Target, a UPAR/Ly6 domain-containing protein from Caenorhabditis: MHLQNSILLAVSLLPLAESLQCYGFSKYEYEGRVQDTGKSQIMCPGSYCMTISEEGSDFTVYNGTCPDPSASITNCENNGVGCQKEKISGVYVKVCCCNTELCNSSTFTPLHVFSFFISLILYY

Starting antibody Fv, with VH and VL each numbered sequentially: VH: QVQLVQSGAEVKKPGSSVKVSCKASGGTFTDYAMHWVRQAPGQGLEWIGRIDPKSGGTNYNQKFKGRATITADKSTSTAYMELSSLRSEDTAVYYCARRRTVTFGPFDYWGQGTLVTVSS VL: QIQLTQSPSSLSASVGDRVTITCSASSSVYGLYWYQQKPGKAPKAWIYYASSLASGVPSRFSGSGSGTDYTLTISSLQPEDFATYYCQQSNYYSSTFGGGTKVEIK

Folding the sequences together gives this model.
Amino acid sequence: MHLQNSILLAVSLLPLAESLQCYGFSKYEYEGRVQDTGKSQIMCPGSYCMTISEEGSDFTVYNGTCPDPSASITNCENNGVGCQKEKISGVYVKVCCCNTELCNSSTFTPLHVFSFFISLILYY
Amino acid sequence: QVQLVQSGAEVKKPGSSVKVSCKASGGTFTDYAMHWVRQAPGQGLEWIGRIDPKSGGTNYNQKFKGRATITADKSTSTAYMELSSLRSEDTAVYYCARRRTVTFGPFDYWGQGTLVTVSS
Amino acid sequence: QIQLTQSPSSLSASVGDRVTITCSASSSVYGLYWYQQKPGKAPKAWIYYASSLASGVPSRFSGSGSGTDYTLTISSLQPEDFATYYCQQSNYYSSTFGGGTKVEIK
């Protein structure tokens, strides 16, 4: 009994990496042409799935992927569930984190739709 | 139609330096980090480093620290990689490469490669 | 820095064979990609995020894996699949490539 409990505690304290099933995909539109990998299931380290939307002057990207702690906006463990927006190198970026199996939907809400709506409000 | 066009092949002596250029067209040069990768004959791919052309910030593979210098010229949309104190084992094809995204992904765009031969 | 170990370094197989290539990371990776490279050419991005095929890649290719252990599989090898395959991990600032696996057709 005590030996079994000690073994379980040692195993739970050692590198049992948490993981979460997520969607992996990349949809890229450049000059009216679309390249789409389609959606697959991937296992991500940690407890989060992520989407990244990028919107430049002549391209859009929508990726489903694992969080990446090397950049603060993609560090879902630090940021928690929800979305954050940032301008990186002249490109508008929206990162959304979620924490249930396969939660990073392929549903896409472009940043330019949001920006366009704000612009209309400001001019009226 | 992003294109990366590199400078021509070079033959160098040990102890000298080489500077390879990579001119980008299509897309916005300053939005994308430029990466450098080399491949010795019959060998695998080896990442050298990267530059963010907007900020000038760089990151290097530790193996090349002190010998490799990556720069960018925004006005000509050109990145450069200089390798100093050349040795025969630096003989390789040198590639510039970048992602199609500003965050994550593989290198979708590659230059044609520049053969650098180091021999006495 | 994360190290990627590919296995085998080379293999020779017949048309129609199932081929499996492995890539093992020294620690968990957050983005694992595969490239195909033919002699004299730059590498081509082949598989995104461990398992998502690039546009135009034949469905006989598949990728799988998580954490530290990843595979690329060709279900029925074709003559045009002769190439060297590389895995890559890449984060925001840096990248590492595996040593490559050369696939030769008998």

All structures and binding effects below were predicted from modelled interfaces, not measured.

## Variant 1: VH Asp31His, VH Asp52His

VH Asp31 in CDR-H1 rested against target Val91, and VH Asp52 in CDR-H2 grazed target Ser89. For the two histidines together, predicted binding was far lower than for the starting design, which remained the template. No reliable pose emerged to explain the drop or assign it to either mutation.

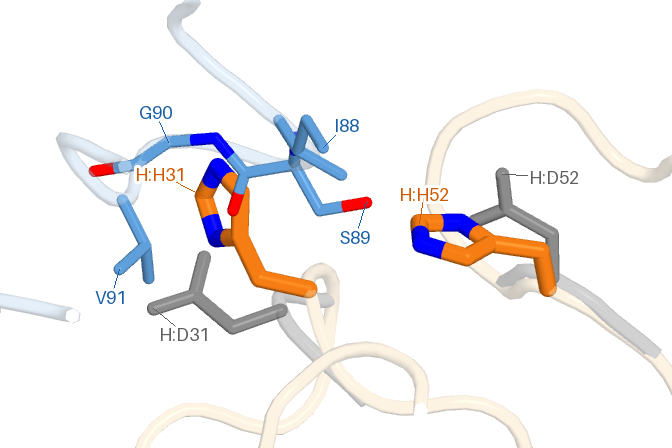
VH Asp31His and Asp52His laid onto the template's pose near target Ser89 and Val91, with old side chains gray, new ones orange and target residues blue. In every panel, a dashed line is a polar contact in that particular model; the text follows the consensus of the predictions, so the two can differ.

## Variant 2: VH Arg100Ile

VH Arg100 in CDR-H3 hydrogen-bonded to target Ser26 and Gln35 and lay against Tyr28. Relative to the template, Arg100Ile was predicted to bind far worse. The antibody could not be placed with confidence. Isoleucine is short and nonpolar, so it presumably gave up both hydrogen bonds.

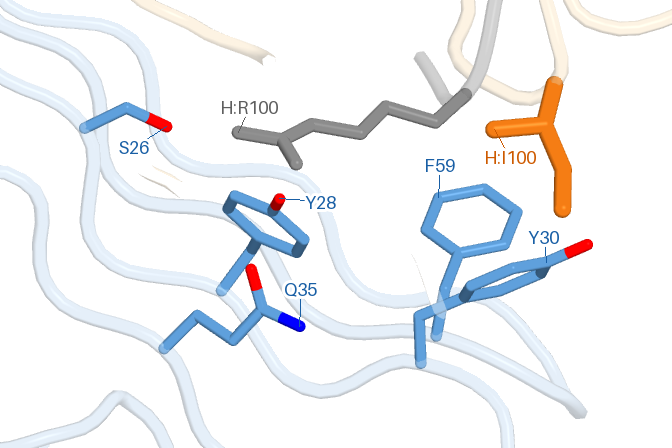
VH Arg100Ile with target Ser26, Tyr28 and Gln35.

## Variant 3: VH Asp52Ile, VL Leu53Met

Both positions were peripheral: VH Asp52 just reached target Ser89, and VL Leu53 in CDR-L2 brushed target Thr37. Scored the pair. Predicted verdict: a large loss. The pose was uncertain, and such faint contacts did not explain the result. Both variants lacking VH Asp52 had fared badly, but neither changed it alone.

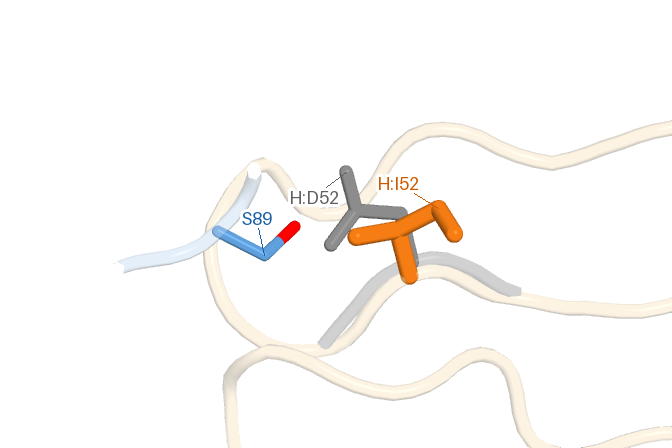
VH Asp52Ile laid onto the template's pose beside target Ser89.

## Variant 4: VH Arg100Lys, VL Ser28Arg

VH Arg100 bridged target Ser26 and Gln35, while VL Ser28 in CDR-L1 made only glancing contact with target Pro45. For this pair, predicted binding was far below the template's. No dependable complex was obtained. Lysine kept the positive charge, so arginine's reach and forked hydrogen-bonding group may have mattered, though the VL mutation could also have contributed.

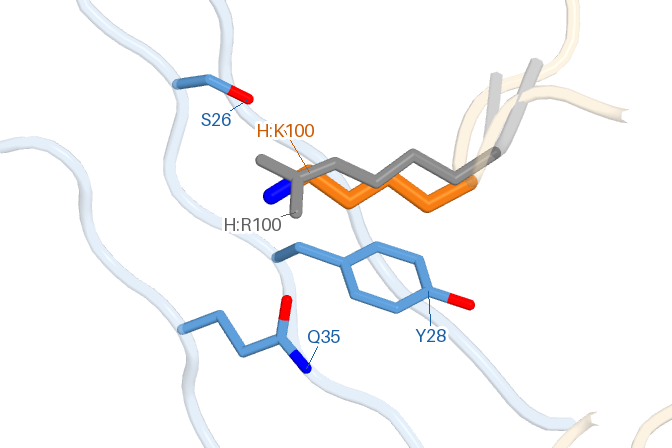
VH Arg100Lys with target Ser26, Tyr28 and Gln35.

## Variant 5: VH Arg100Ile, VL Ser52Ile

VL Ser52 in CDR-L2 touched target Thr37 and hydrogen-bonded to Ser40 and the Gly24 backbone. VH Arg100 engaged target Ser26, Tyr28 and Gln35. Relative to the template, the two isoleucines were expected to bind far worse. The binding mode was unresolved. Arg100Ile alone had already caused a large drop, so little could be learned about VL position 52.

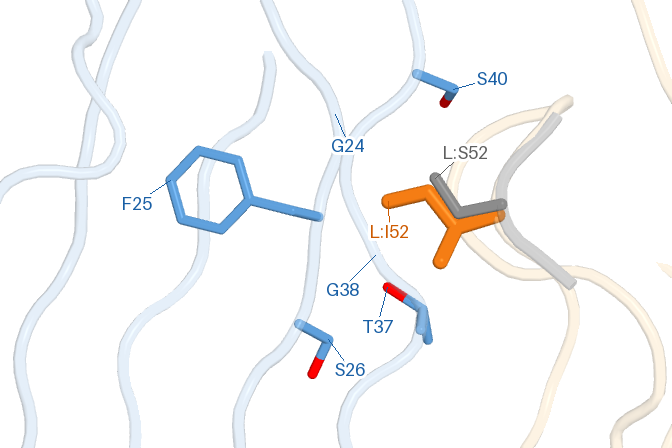
VL Ser52Ile laid onto the template's pose near target Gly24, Thr37 and Ser40.

## Variant 6: VH Arg100Leu, VH Thr103Tyr

In CDR-H3, VH Arg100 bonded to target Ser26 and Gln35, while VH Thr103 touched target Ile52 and hydrogen-bonded to Glu54 through both backbone and side chain. Scored both mutations. Predicted verdict: a loss.

VH Leu100 lay against target Tyr28, Tyr30 and Phe59. VH Tyr103 kept the backbone bond to target Glu54 and contacted Ile52, Ala71, Ile73, Ile88 and Val93. Both positions lost their side-chain hydrogen bonds, as did VH Tyr109 to target Tyr28. The added nonpolar contact apparently did not repay those losses.

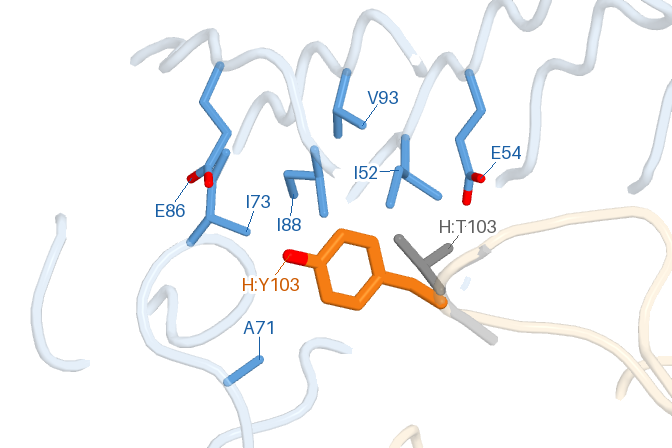
VH Thr103Tyr among target Ile52, Glu54, Ile73 and Ile88.

## Variant 7: VH Arg100Leu, VL Tyr30Met

VL Tyr30 in CDR-L1 leaned on target Pro45 and Pro69, and VH Arg100 held target Ser26 and Gln35. For this combination, computed binding was far lower than the template's. There was no trustworthy pose. The missing arginine was a likely cause, perhaps compounded by removing an aromatic ring suited to proline surfaces.

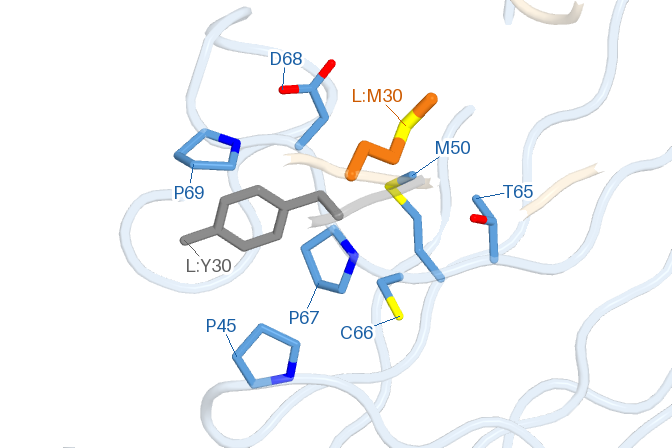
VL Tyr30Met near target Pro45, Asp68 and Pro69.

## Variant 8: VH Arg100His

Histidine alone replaced the arginine that ran along target Tyr28 to Ser26 and Gln35. Relative to the template, Arg100His was predicted to bind much worse. Its placement was unreliable. Histidine can form hydrogen bonds, but it is shorter and mostly neutral, and probably could not span the same partners.

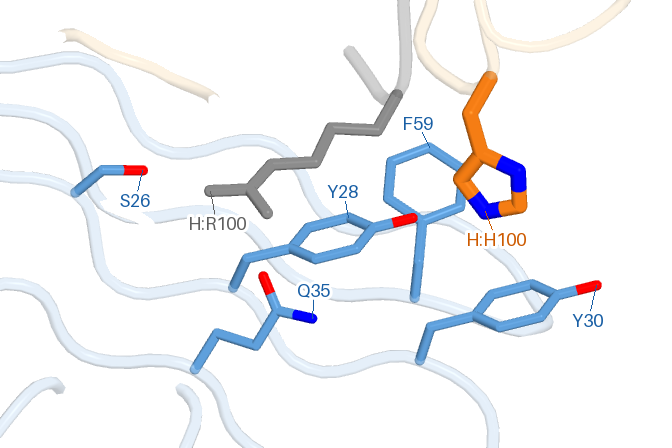
VH Arg100His with target Ser26, Tyr28 and Gln35.

## Variant 9: VL Ser52Trp

The small VL Ser52 sat among target Gly24, Thr37 and Ser40. Scored Ser52Trp. Predicted verdict: a loss. The pose shifted, and the tryptophan met target Tyr30 instead. VH Arg100 lost its bonds to target Ser26 and Gln35, and VH Asp31 left target Val91. The indole was probably too bulky for the original site.

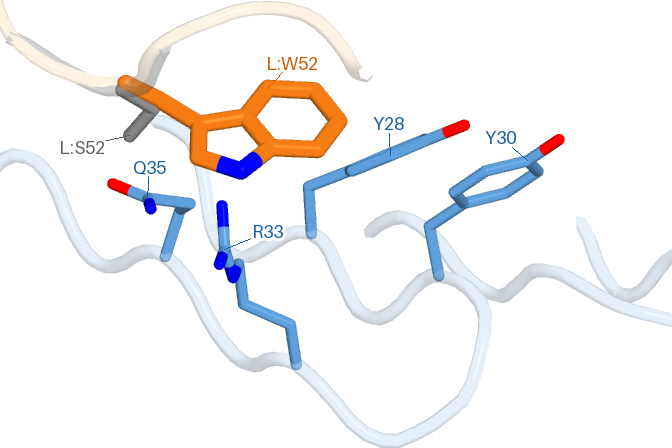
VL Ser52Trp near target Tyr28, Tyr30 and Gln35, with the template laid onto the new pose.

## Variant 10: VH Tyr32Phe, VL Ser52Leu

VH Tyr32 in CDR-H1 contacted target Phe59. VL Ser52 bonded to target Gly24 and Ser40 and touched Thr37. For these two mutations, predicted binding was far higher, and the variant became the template.

VH Phe32 stayed against target Phe59. VL Leu52 exchanged the serine's hydrogen bonds for packing against target Gly24, Phe25 and Thr37. Elsewhere, VH Thr103 lost contact with target Ile52, and VL Tyr49 with target Phe25. Leucine may have filled its patch better, and phenylalanine may have been easier to bury without a hydroxyl, but neither mutation was tested alone.

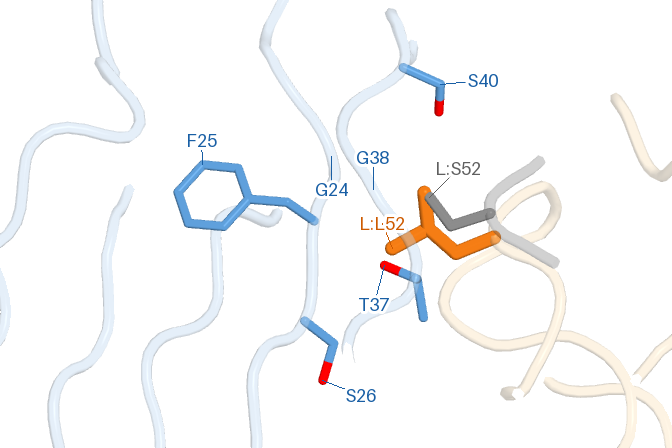
VL Ser52Leu with target Gly24, Phe25, Thr37 and Ser40.

## Variant 11: VH Asp31Tyr

VH Asp31 touched only target Val91. Relative to the template, Asp31Tyr was predicted to bind better, and it was carried forward with the previous two mutations.

The ring contacted target Gly56, Phe59, Gly90 and Val91, and the hydroxyl bonded to both backbone and side chain of target Ser57. Nearby, VH Thr28 gained hydrogen bonds to target Asp58. Tyrosine likely suited this site because glycines let a flat ring approach closely, while its polar tip could reach a loop beyond the aspartate's range.

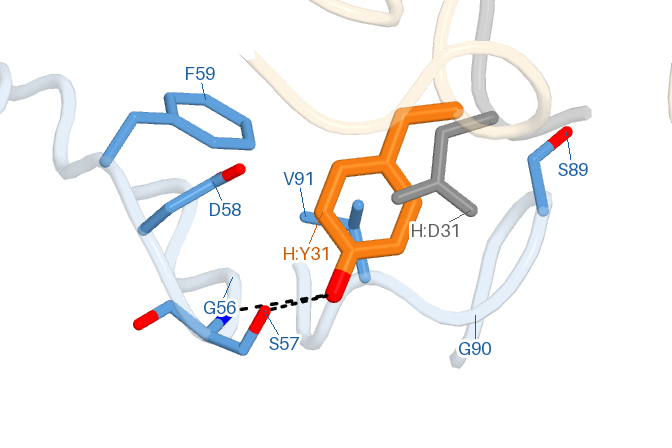
VH Asp31Tyr among target Gly56, Ser57, Phe59, Gly90 and Val91.

## Variant 12: VH Val102Phe

VH Val102 in CDR-H3 nestled against target Glu54, Ile88 and Val91, with a backbone hydrogen bond to Glu54. Scored Val102Phe against the updated template. Predicted verdict: a large loss. No convincing pose was found. The rigid ring probably overfilled the space and may have displaced the backbone from target Glu54.

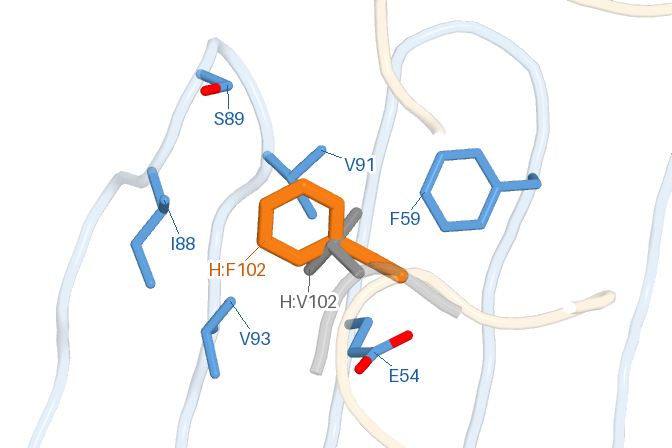
VH Val102Phe with target Glu54, Ile88 and Val91.

## Variant 13: VL Leu52Ile

VL Leu52 covered target Gly24, Phe25 and Thr37. For Leu52Ile, modelled binding was lower than the template's. Isoleucine kept target Gly24 and Thr37 but missed Phe25. In CDR-L3, VL Asn91 and Tyr92 also lost their contacts with target Ser70. Since the two side chains are equal in size, branching closer to the backbone was the likely problem.

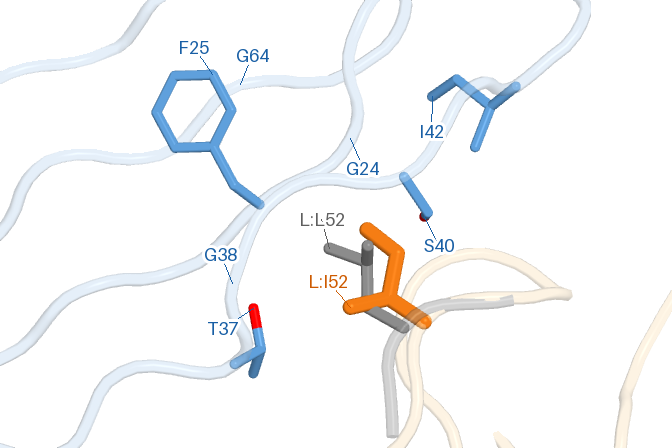
VL Leu52Ile with target Gly24, Phe25 and Thr37.

## Variant 14: VH Val102Ile, VH Tyr109Phe

VH Val102 contacted target Glu54, Ile88 and Val91, and VH Tyr109, at the end of CDR-H3, hydrogen-bonded to target Tyr28. Relative to the template, the pair was expected to bind about the same, and it was not adopted.

VH Ile102 retained the valine's contacts and added target Val93, while VH Phe109 rested on target Tyr28 without the hydrogen bond. Both mutations may have been neutral, or a gain and a loss may have cancelled.

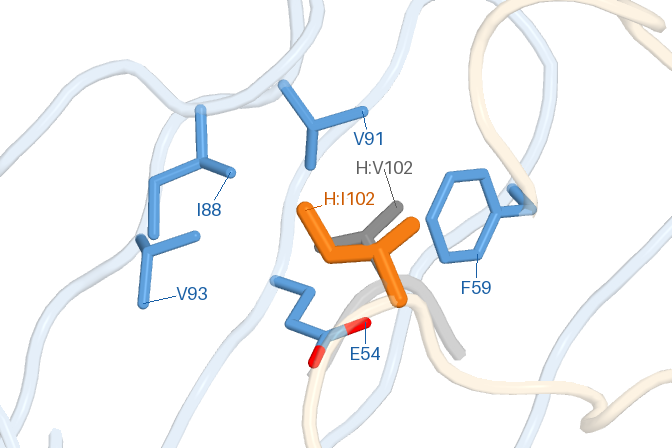
VH Val102Ile with target Glu54, Ile88, Val91 and Val93.

## Variant 15: VH Thr103Ser, VL Tyr30Arg

VH Thr103 hydrogen-bonded to target Glu54, and VL Tyr30 lay across target Pro45, Asp68 and Pro69. Scored the pair against the template. Predicted verdict: a large loss.

The antibody took a different pose. VH Ser103 kept the bonds to target Glu54 and touched Ile52, but VL Arg30 sat against target Gly24 and Phe25, away from the prolines. Losing the ring's fit there was a plausible cause, although the mutations were not separated.

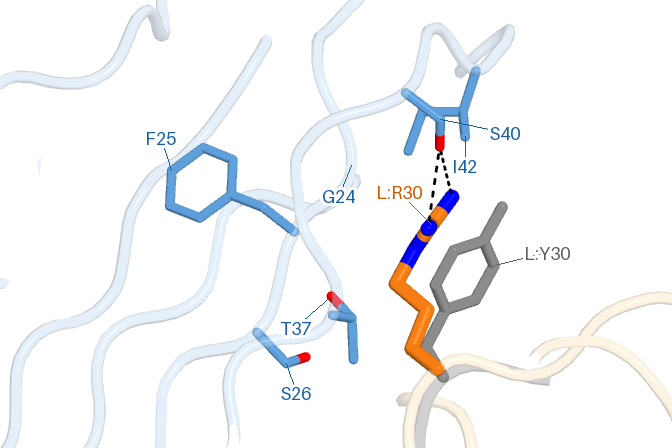
VL Tyr30Arg near target Gly24 and Phe25, with the template laid onto the new pose.

## Final design

The best design was variant 11, carrying VH Asp31Tyr, VH Tyr32Phe and VL Ser52Leu. Its interface was modelled with confidence, and it was predicted to bind far better than the starting Fv.

Final sequence: VH: QVQLVQSGAEVKKPGSSVKVSCKASGGTFTYFAMHWVRQAPGQGLEWIGRIDPKSGGTNYNQKFKGRATITADKSTSTAYMELSSLRSEDTAVYYCARRRTVTFGPFDYWGQGTLVTVSS VL: QIQLTQSPSSLSASVGDRVTITCSASSSVYGLYWYQQKPGKAPKAWIYYASLLASGVPSRFSGSGSGTDYTLTISSLQPEDFATYYCQQSNYYSSTFGGGTKVEIK

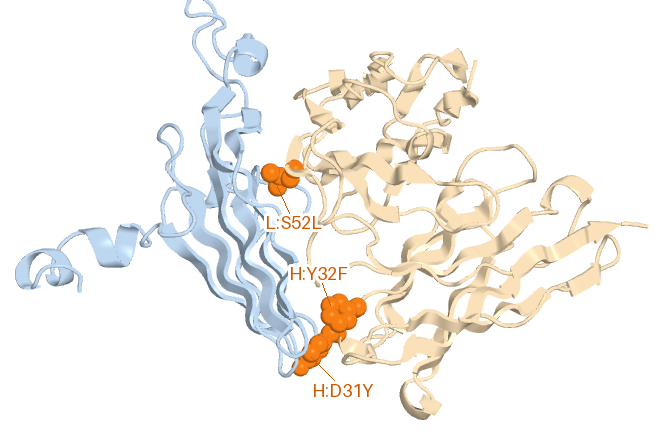
The whole final complex, with the target pale blue, the antibody pale orange, and the side chains of VH Tyr31, VH Phe32 and VL Leu52 as orange spheres.

## What the predictions favored

CDR-H3 carried the core of the modelled interface. The predictions favored arginine at VH 100, bonded to target Ser26 and Gln35, and every variant replacing it fared worse. VH 102 suited a compact aliphatic residue, valine or possibly isoleucine, against target Ile88 and Val91. Its backbone joined VH Thr103 in holding target Glu54.

Around that core, the clearest single gain was tyrosine at VH 31, which combined ring packing with hydrogen bonds to target Ser57. Phenylalanine at VH 32, against target Phe59, and leucine at VL 52, over target Gly24, Phe25 and Thr37, were favored as a pair. Tyrosine at VL 30, on the target's prolines, and aspartate at VH 52 seemed worth keeping, though the evidence came only from double mutants.

The predictions argued against trading the CDR-H3 hydrogen bonds at VH 100 and 103 for nonpolar contact, putting bulky aromatics at VH 102 or VL 52, and treating isoleucine as equivalent to leucine at VL 52.